Mutating a minibinder against a PIN domain protein

The target is a PIN domain-containing protein from an unclassified member of the Bacteroidota.

Target sequence: MKLLLDTQAFIWFSENDKSLSQKIKNEIEDTDNLIMVSIASLWEMTIKMGLGKLKLSCDIEKMIEKLYQNGFELLTILPDHLIKLSTLNLFHRNPFDRIIISQGLYENIRIISSDPIFDEYGVRRVWY

Starting binder sequence: STLQEMIEDTFNKVVESEALVAGAKEDIKENGATEDSERVLRILKAQLEGRSKRLAELEAKAQ

In silico complex, binder last:
Amino acid sequence: MKLLLDTQAFIWFSENDKSLSQKIKNEIEDTDNLIMVSIASLWEMTIKMGLGKLKLSCDIEKMIEKLYQNGFELLTILPDHLIKLSTLNLFHRNPFDRIIISQGLYENIRIISSDPIFDEYGVRRVWY
Amino acid sequence: STLQEMIEDTFNKVVESEALVAGAKEDIKENGATEDSERVLRILKAQLEGRSKRLAELEAKAQ
Repeated sequence: MKLLLDTQAFIWFSENDKSLSQKIKNEIEDTDNLIMVSIASLWEMTIKMGLGKLKLSCDIEKMIEKLYQNGFELLTILPDHLIKLSTLNLFHRNPFDRIIISQGLYENIRIISSDPIFDEYGVRRVWY
Repeated sequence: STLQEMIEDTFNKVVESEALVAGAKEDIKENGATEDSERVLRILKAQLEGRSKRLAELEAKAQ
């Protein structure tokens, strides 16, 4: 199954953070699942790190290496993702979340996210 | 997707990664190493490593 991580889920997995339940961690590590991370998540992380609002154990280059070493795939932004975004109701203001949501809707991919606001957009959210 | 479909898809990605790594190495050979070209090569090798590990794990499930 294809699973798209939101930014926070990717951070928690990469940092081995306990906020990510063992059950979710097992889903991410299950080879039956192809794990994807949006370029929008890397963009958000880069901005927040540059502003001093996000502190990670390593820089963005190393985070990209970790992403690939874990067997994850990077999901780039296509024009069709932006078209989908243009139709999205404004349930909250985070532009990175809204792009990730648009990608999940257009690609028909489940999203691993702890944020219940994702449910308002009609994505298939995975969290337990 | 079936296990065979996942294996085929992952194999195609490994082949793509192998070509990208080879291209990055050839670029360094022809034009000399730079900080940027060395970084690109490191990232492409990480991708090849992750895809290759996934392929091996999927193939082991098929046996």

The structures and binding effects described here are computed predictions, not experimental measurements.

The first variant, Lys61Arg, changes a residue near the end of the binder's second helix and leaves predicted binding essentially unchanged. Lys61 faces a target loop, where it hydrogen bonds to Thr31 and forms a salt bridge with Asp32. Arginine, also long and positively charged, makes the same contacts, which probably explains the similar result. The starting design remains the baseline, the best design so far against which each new variant is compared.

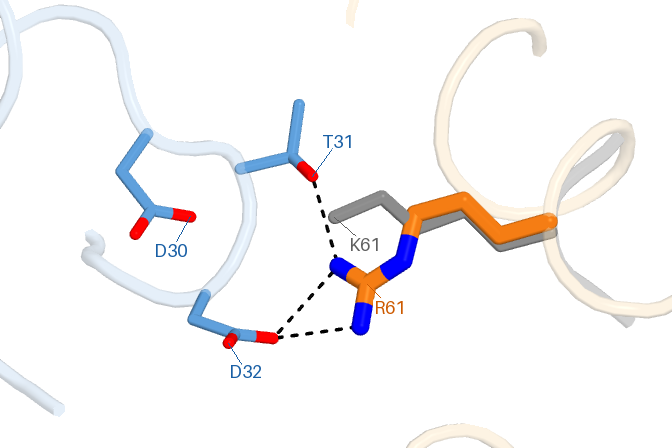
Lys61Arg beside target Asp30, Thr31 and Asp32, with the old side chain in gray, the new one in orange and the target's residues in blue. Only one of the repeated predictions is pictured each time, with dashes for its possible hydrogen bonds; a bond that most other predictions lack is treated as absent in the text.

With Lys53Arg, also in the second helix, predicted binding is again about the same. Lys53 has no consistent partner in the baseline, whereas arginine donates a hydrogen bond to the backbone of target Gln69. An extra contact in a model does not always amount to an advantage, and the mutation is not kept.

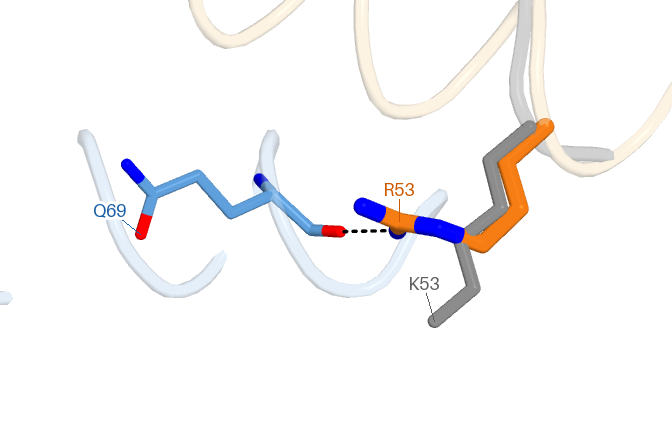
Lys53Arg beside target Gln69.

Arg54Thr is predicted to bind much worse. From the second helix, Arg54 reaches the place where the target's loop runs into a strand, hydrogen bonding to the backbone of Thr31 and Asn33 and resting against Leu34. The threonine variant cannot be placed reliably on the target, so its contacts are unknown. A reasonable inference is that this short, branched side chain cannot span the distance that arginine covers. The baseline stands.

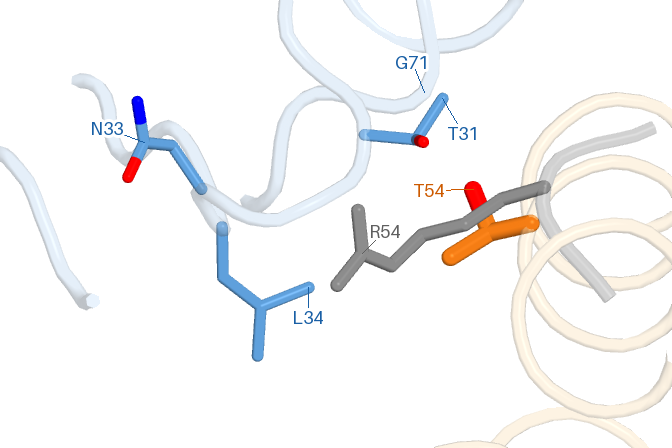
Arg54Thr with target Thr31, Asn33, Leu34 and Gly71.

For Arg54Ala/Lys61Leu, predicted binding is sharply reduced. Here too the modelled position of the binder is too uncertain to read contacts from. Neither new side chain can donate a hydrogen bond as Arg54 does to the target backbone, or pair with target Asp32 as Lys61 does. That loss of polar chemistry is a likely cause, although the share of each mutation is unknown. Both are discarded.

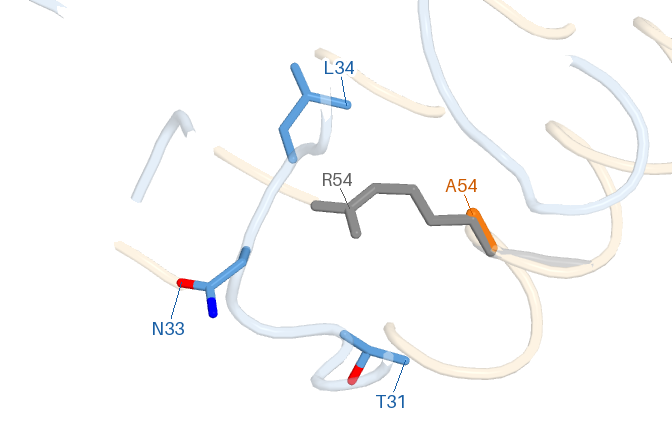
Arg54Ala, with the variant laid onto the earlier design's pose, near target Thr31, Asn33 and Leu34.

Glu26Ala/Glu49Phe is predicted to bind better. Position 26, in the binder's first helix, makes no lasting contact with the target as either glutamate or alanine. In the second helix, Glu49 only grazes target Gln69, while Phe49 lies against it. An aromatic ring offers a broad surface for a glutamine side chain to rest on, which makes it the more visible explanation, but this variant does not separate the mutations. Both enter the baseline.

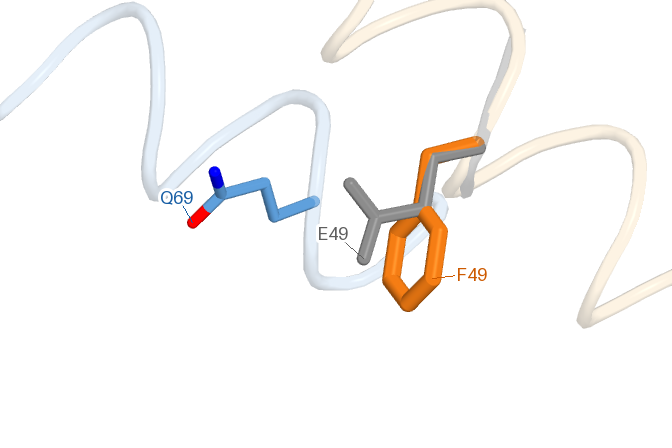
Glu49Phe beside target Gln69.

On this new baseline, Arg54Met reduces predicted binding. Methionine is long enough to touch target Thr31 and Leu34, but its nonpolar side chain cannot reproduce arginine's hydrogen bonds to the backbone of Thr31 and Asn33. Filling the space appears to be only part of what this site requires, and Arg54 stays.

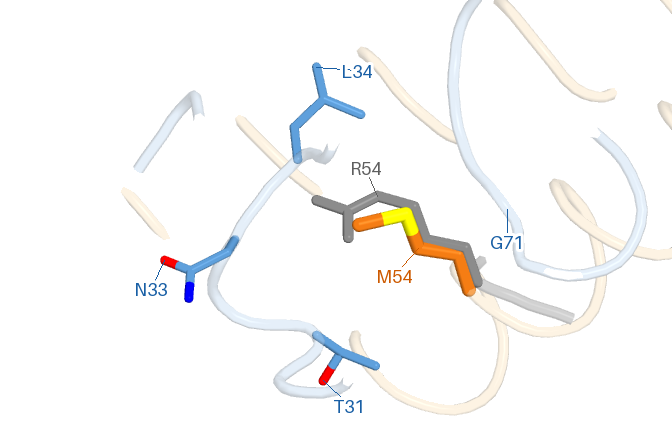
Arg54Met with target Thr31, Asn33, Leu34 and Gly71.

Phe49Glu/Glu57Lys leaves predicted binding roughly where it was. Returning to glutamate at position 49 gives up the packing against target Gln69 for a glancing contact. Further along the second helix, Glu57 had rested on target Thr31, which Lys57 only brushes. Binder Leu58 now settles against Thr31, and binder Lys61 loses its hydrogen bond to that residue. The mutations could each be neutral or could cancel out, and the pair is not adopted.

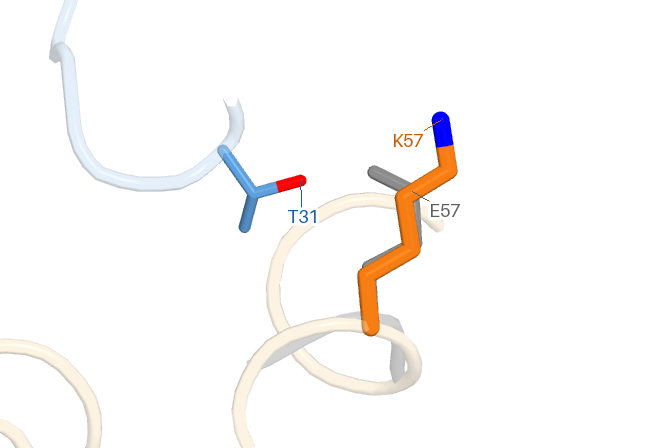
Glu57Lys, from the Phe49Glu/Glu57Lys variant, beside target Thr31.

With Glu57Lys alone, predicted binding is improved. Lysine leans on target Thr31 much as glutamate did, and binder Lys61 again loses its hydrogen bond there, so the contacts do not explain the gain. One possibility is that a positive charge is more comfortable than a negative one near the target's acidic Asp30 and Asp32. This variant differs from the previous one only in retaining Phe49, which suggests that the ring does contribute. Lys57 joins the baseline.

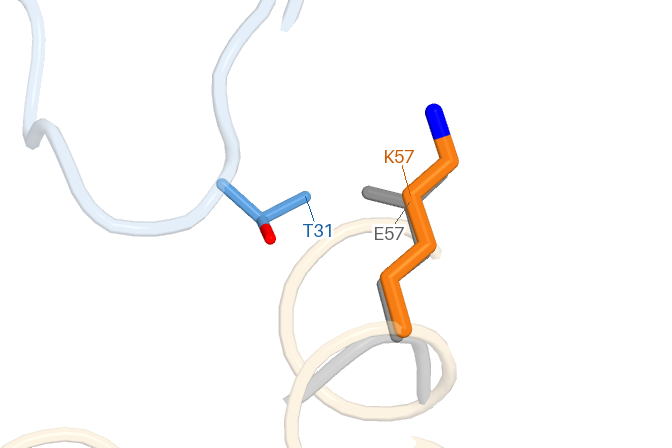
Glu57Lys as a single mutation, beside target Thr31.

Gln47Ala/Arg51Tyr, a pair in the middle of the second helix, is predicted to bind far worse. Alanine still touches target Tyr68, as Gln47 did. Tyrosine at position 51 lies against target Gly71 but cannot replace the salt bridge from Arg51 to Glu73, on a target strand. Binder Lys13 forms its own salt bridge with Glu73, apparently without making up the difference. Losing the arginine is a plausible cause, though the smaller side chain at position 47 may also matter. Neither mutation is kept.

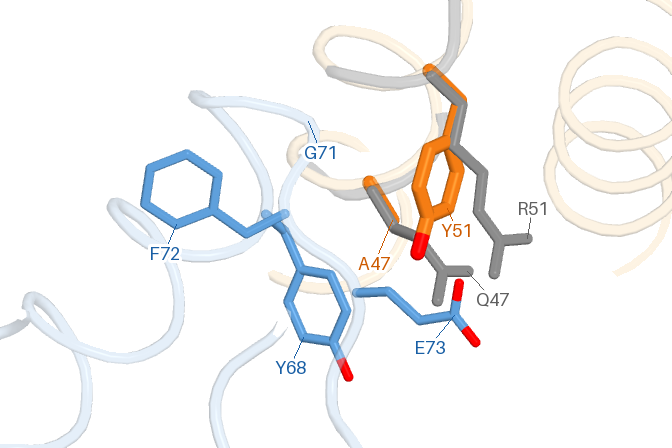
Gln47Ala and Arg51Tyr with target Tyr68, Gly71, Phe72 and Glu73.

Ile43Phe/Lys61Arg improves predicted binding. Ile43, in the binder's second helix, sits against Ile64 and Tyr68 on a target helix. The larger phenylalanine keeps these hydrophobic contacts and extends to target Glu61, although binder Ala46 loses touch with target Glu65. Arg61 keeps the salt bridge with target Asp32 and restores the hydrogen bond to Thr31.

Lys61Arg was neutral in the starting design, which points toward the fuller packing of Phe43 as the source of the gain. However, arginine now recovers a bond that was not missing then, so it may help too. Both mutations are carried forward.

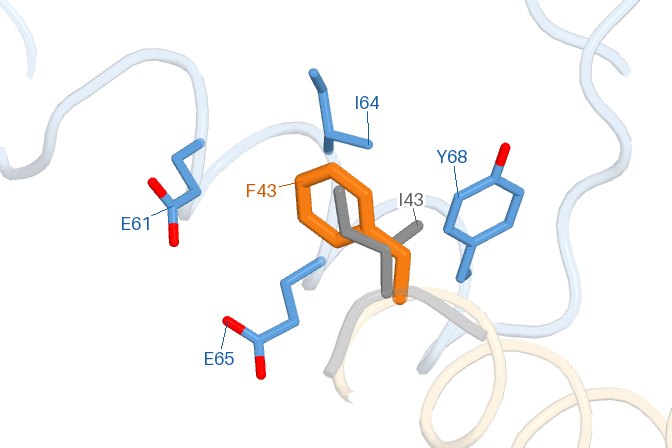
Ile43Phe with target Glu61, Ile64, Glu65 and Tyr68.

Phe43Ile/Arg51Lys is predicted to bind worse. Isoleucine touches only target Tyr68, giving up the ring's contacts with Glu61 and Ile64. Lys51 retains a positive charge but no longer engages target Glu73, perhaps because it lacks arginine's reach and broad tip. Binder Lys13 switches from packing against Glu73 to a salt bridge with it, and binder Ala46 regains contact with target Glu65. Either mutation could account for the decline, and the baseline keeps Phe43 and Arg51.

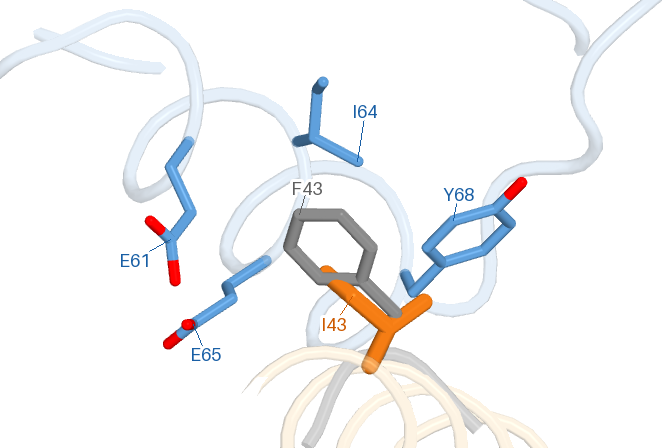
Phe43Ile with target Glu61, Ile64, Glu65 and Tyr68.

Lys13Pro/Arg54Lys brings a large drop in predicted binding. Proline removes the contact between Lys13 and target Glu73, and because it has no backbone amide hydrogen it may also disturb the binder's first helix. Lys54 keeps a hydrogen bond to the backbone of target Asn33 but loses arginine's hold on Thr31 and Leu34. Lysine thus looks like an incomplete substitute, though its cost cannot be separated from that of the proline. The variant is set aside.

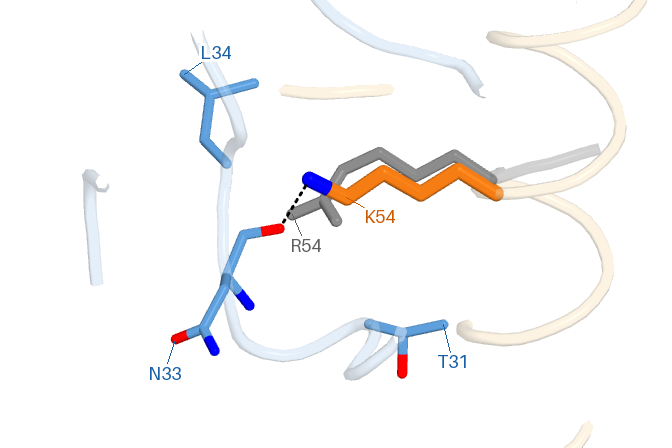
Arg54Lys with target Thr31, Asn33 and Leu34.

With Arg54Gln, predicted binding is greatly reduced. Glutamine hydrogen bonds to the backbone of target Thr31, but the bond to Asn33 and the packing against Leu34 disappear. Being polar is evidently not enough. Arginine's flat, charged guanidinium group can serve several backbone oxygens at once, an arrangement that the shorter, neutral amide seems unable to match here. The baseline is retained.

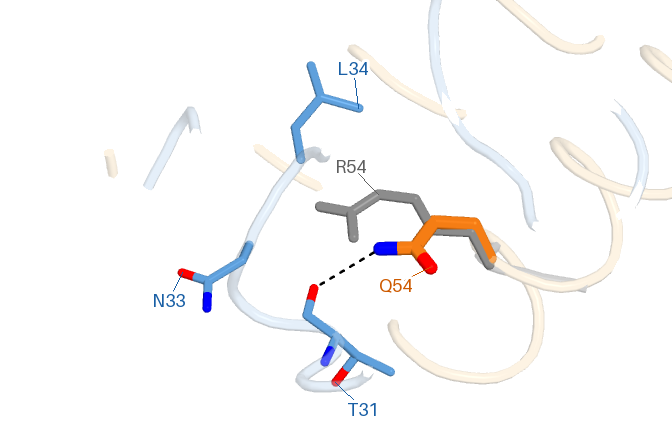
Arg54Gln with target Thr31, Asn33 and Leu34.

Arg54Tyr is also predicted to bind much worse. Tyrosine makes a respectable set of contacts, bonding to the backbone of target Thr31 and lying against Thr31 and Leu34. Yet it misses Asn33 and carries no charge, and elsewhere binder Phe49 comes away from target Gln69 and binder Leu58 from target Thr31. The rigid ring may fit only by shifting the helix at the expense of its neighbors. The mutation is dropped.

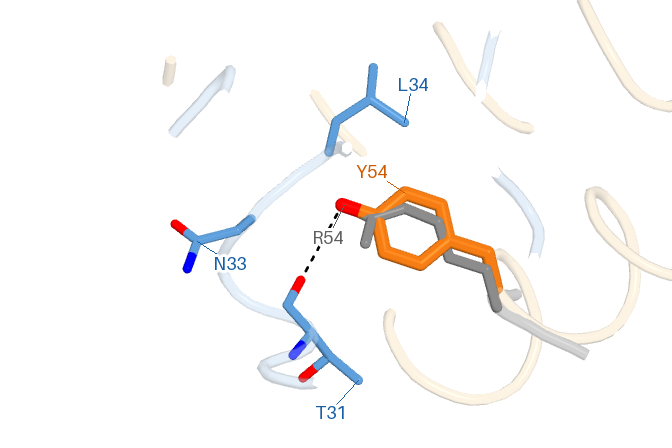
Arg54Tyr with target Thr31, Asn33 and Leu34.

For Met6Gln/Arg61Leu, predicted binding falls steeply. Both positions face the same target loop: Met6, from the first helix, rests on Asp32, while Arg61 hydrogen bonds to Thr31 and pairs with the charge of Asp32. Gln6 and Leu61 merely skim these residues. The binder seems to lose both packing and polar attachment at the loop, with no way to tell which matters more. Met6 and Arg61 remain.

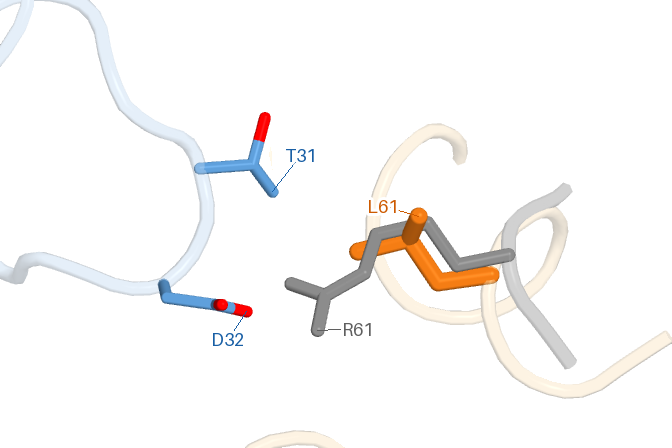
Arg61Leu beside target Thr31 and Asp32.

Gln47Glu/Arg54Gln is predicted to bind far worse. Glu47 preserves the contact with target Tyr68, but Gln54 only grazes target Thr31, Asn33 and Gly71, without arginine's backbone hydrogen bonds. Binder Arg39 gains a salt bridge with target Glu61, while binder Lys13 loses its packing against target Glu73. Arg54Gln was already very costly alone and could explain this result, so little can be concluded about Glu47. Neither mutation is adopted.

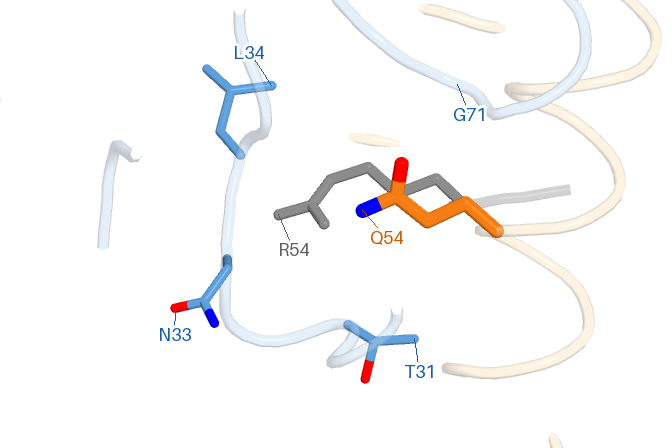
Arg54Gln, from the Gln47Glu/Arg54Gln variant, with target Thr31, Asn33, Leu34 and Gly71.

The best design overall carries Glu26Ala/Ile43Phe/Glu49Phe/Glu57Lys/Lys61Arg. It is predicted to bind far better than the starting design, and its interface is modelled with confidence.

Final binder sequence: STLQEMIEDTFNKVVESEALVAGAKADIKENGATEDSERVLRFLKAQLFGRSKRLAKLEARAQ

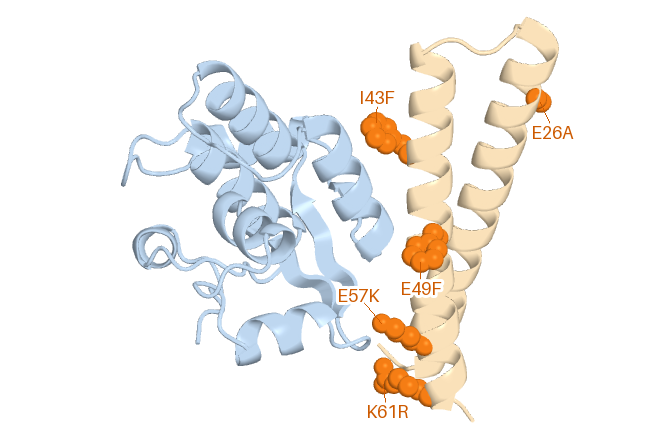
The whole final complex, with the target in pale blue, the binder in pale orange and the side chains that differ from the start as orange spheres.

Against this target, the predictions favor a binder whose second helix combines long, positively charged side chains with well-placed aromatic rings. The clearest preference is for arginine at position 54, bonded to the backbone of target Thr31 and Asn33 and packed against Leu34. Nearby, they favor lysine over glutamate at position 57, and arginine or lysine at position 61 to pair with target Asp32. Arg51 appears best left opposite target Glu73, along with the first helix's Met6 at Asp32 and Lys13 at Glu73, although these binder residues were only changed alongside other mutations.

Along the target helix, the favored design places Phe43 over Glu61, Ile64 and Tyr68, and Phe49 against Gln69. Binder Gln47 adds packing against target Tyr68, and the untested Arg39 and Arg42 meet target Glu61. Lysine and arginine serve about equally at position 53, and Ala26 has no demonstrated role of its own.

The predictions argue most strongly against replacing Arg54, whether with a small, nonpolar, neutral polar or aromatic residue. They also disfavor the combinations that break the salt bridge from position 51 or 61, or that put proline in the first helix.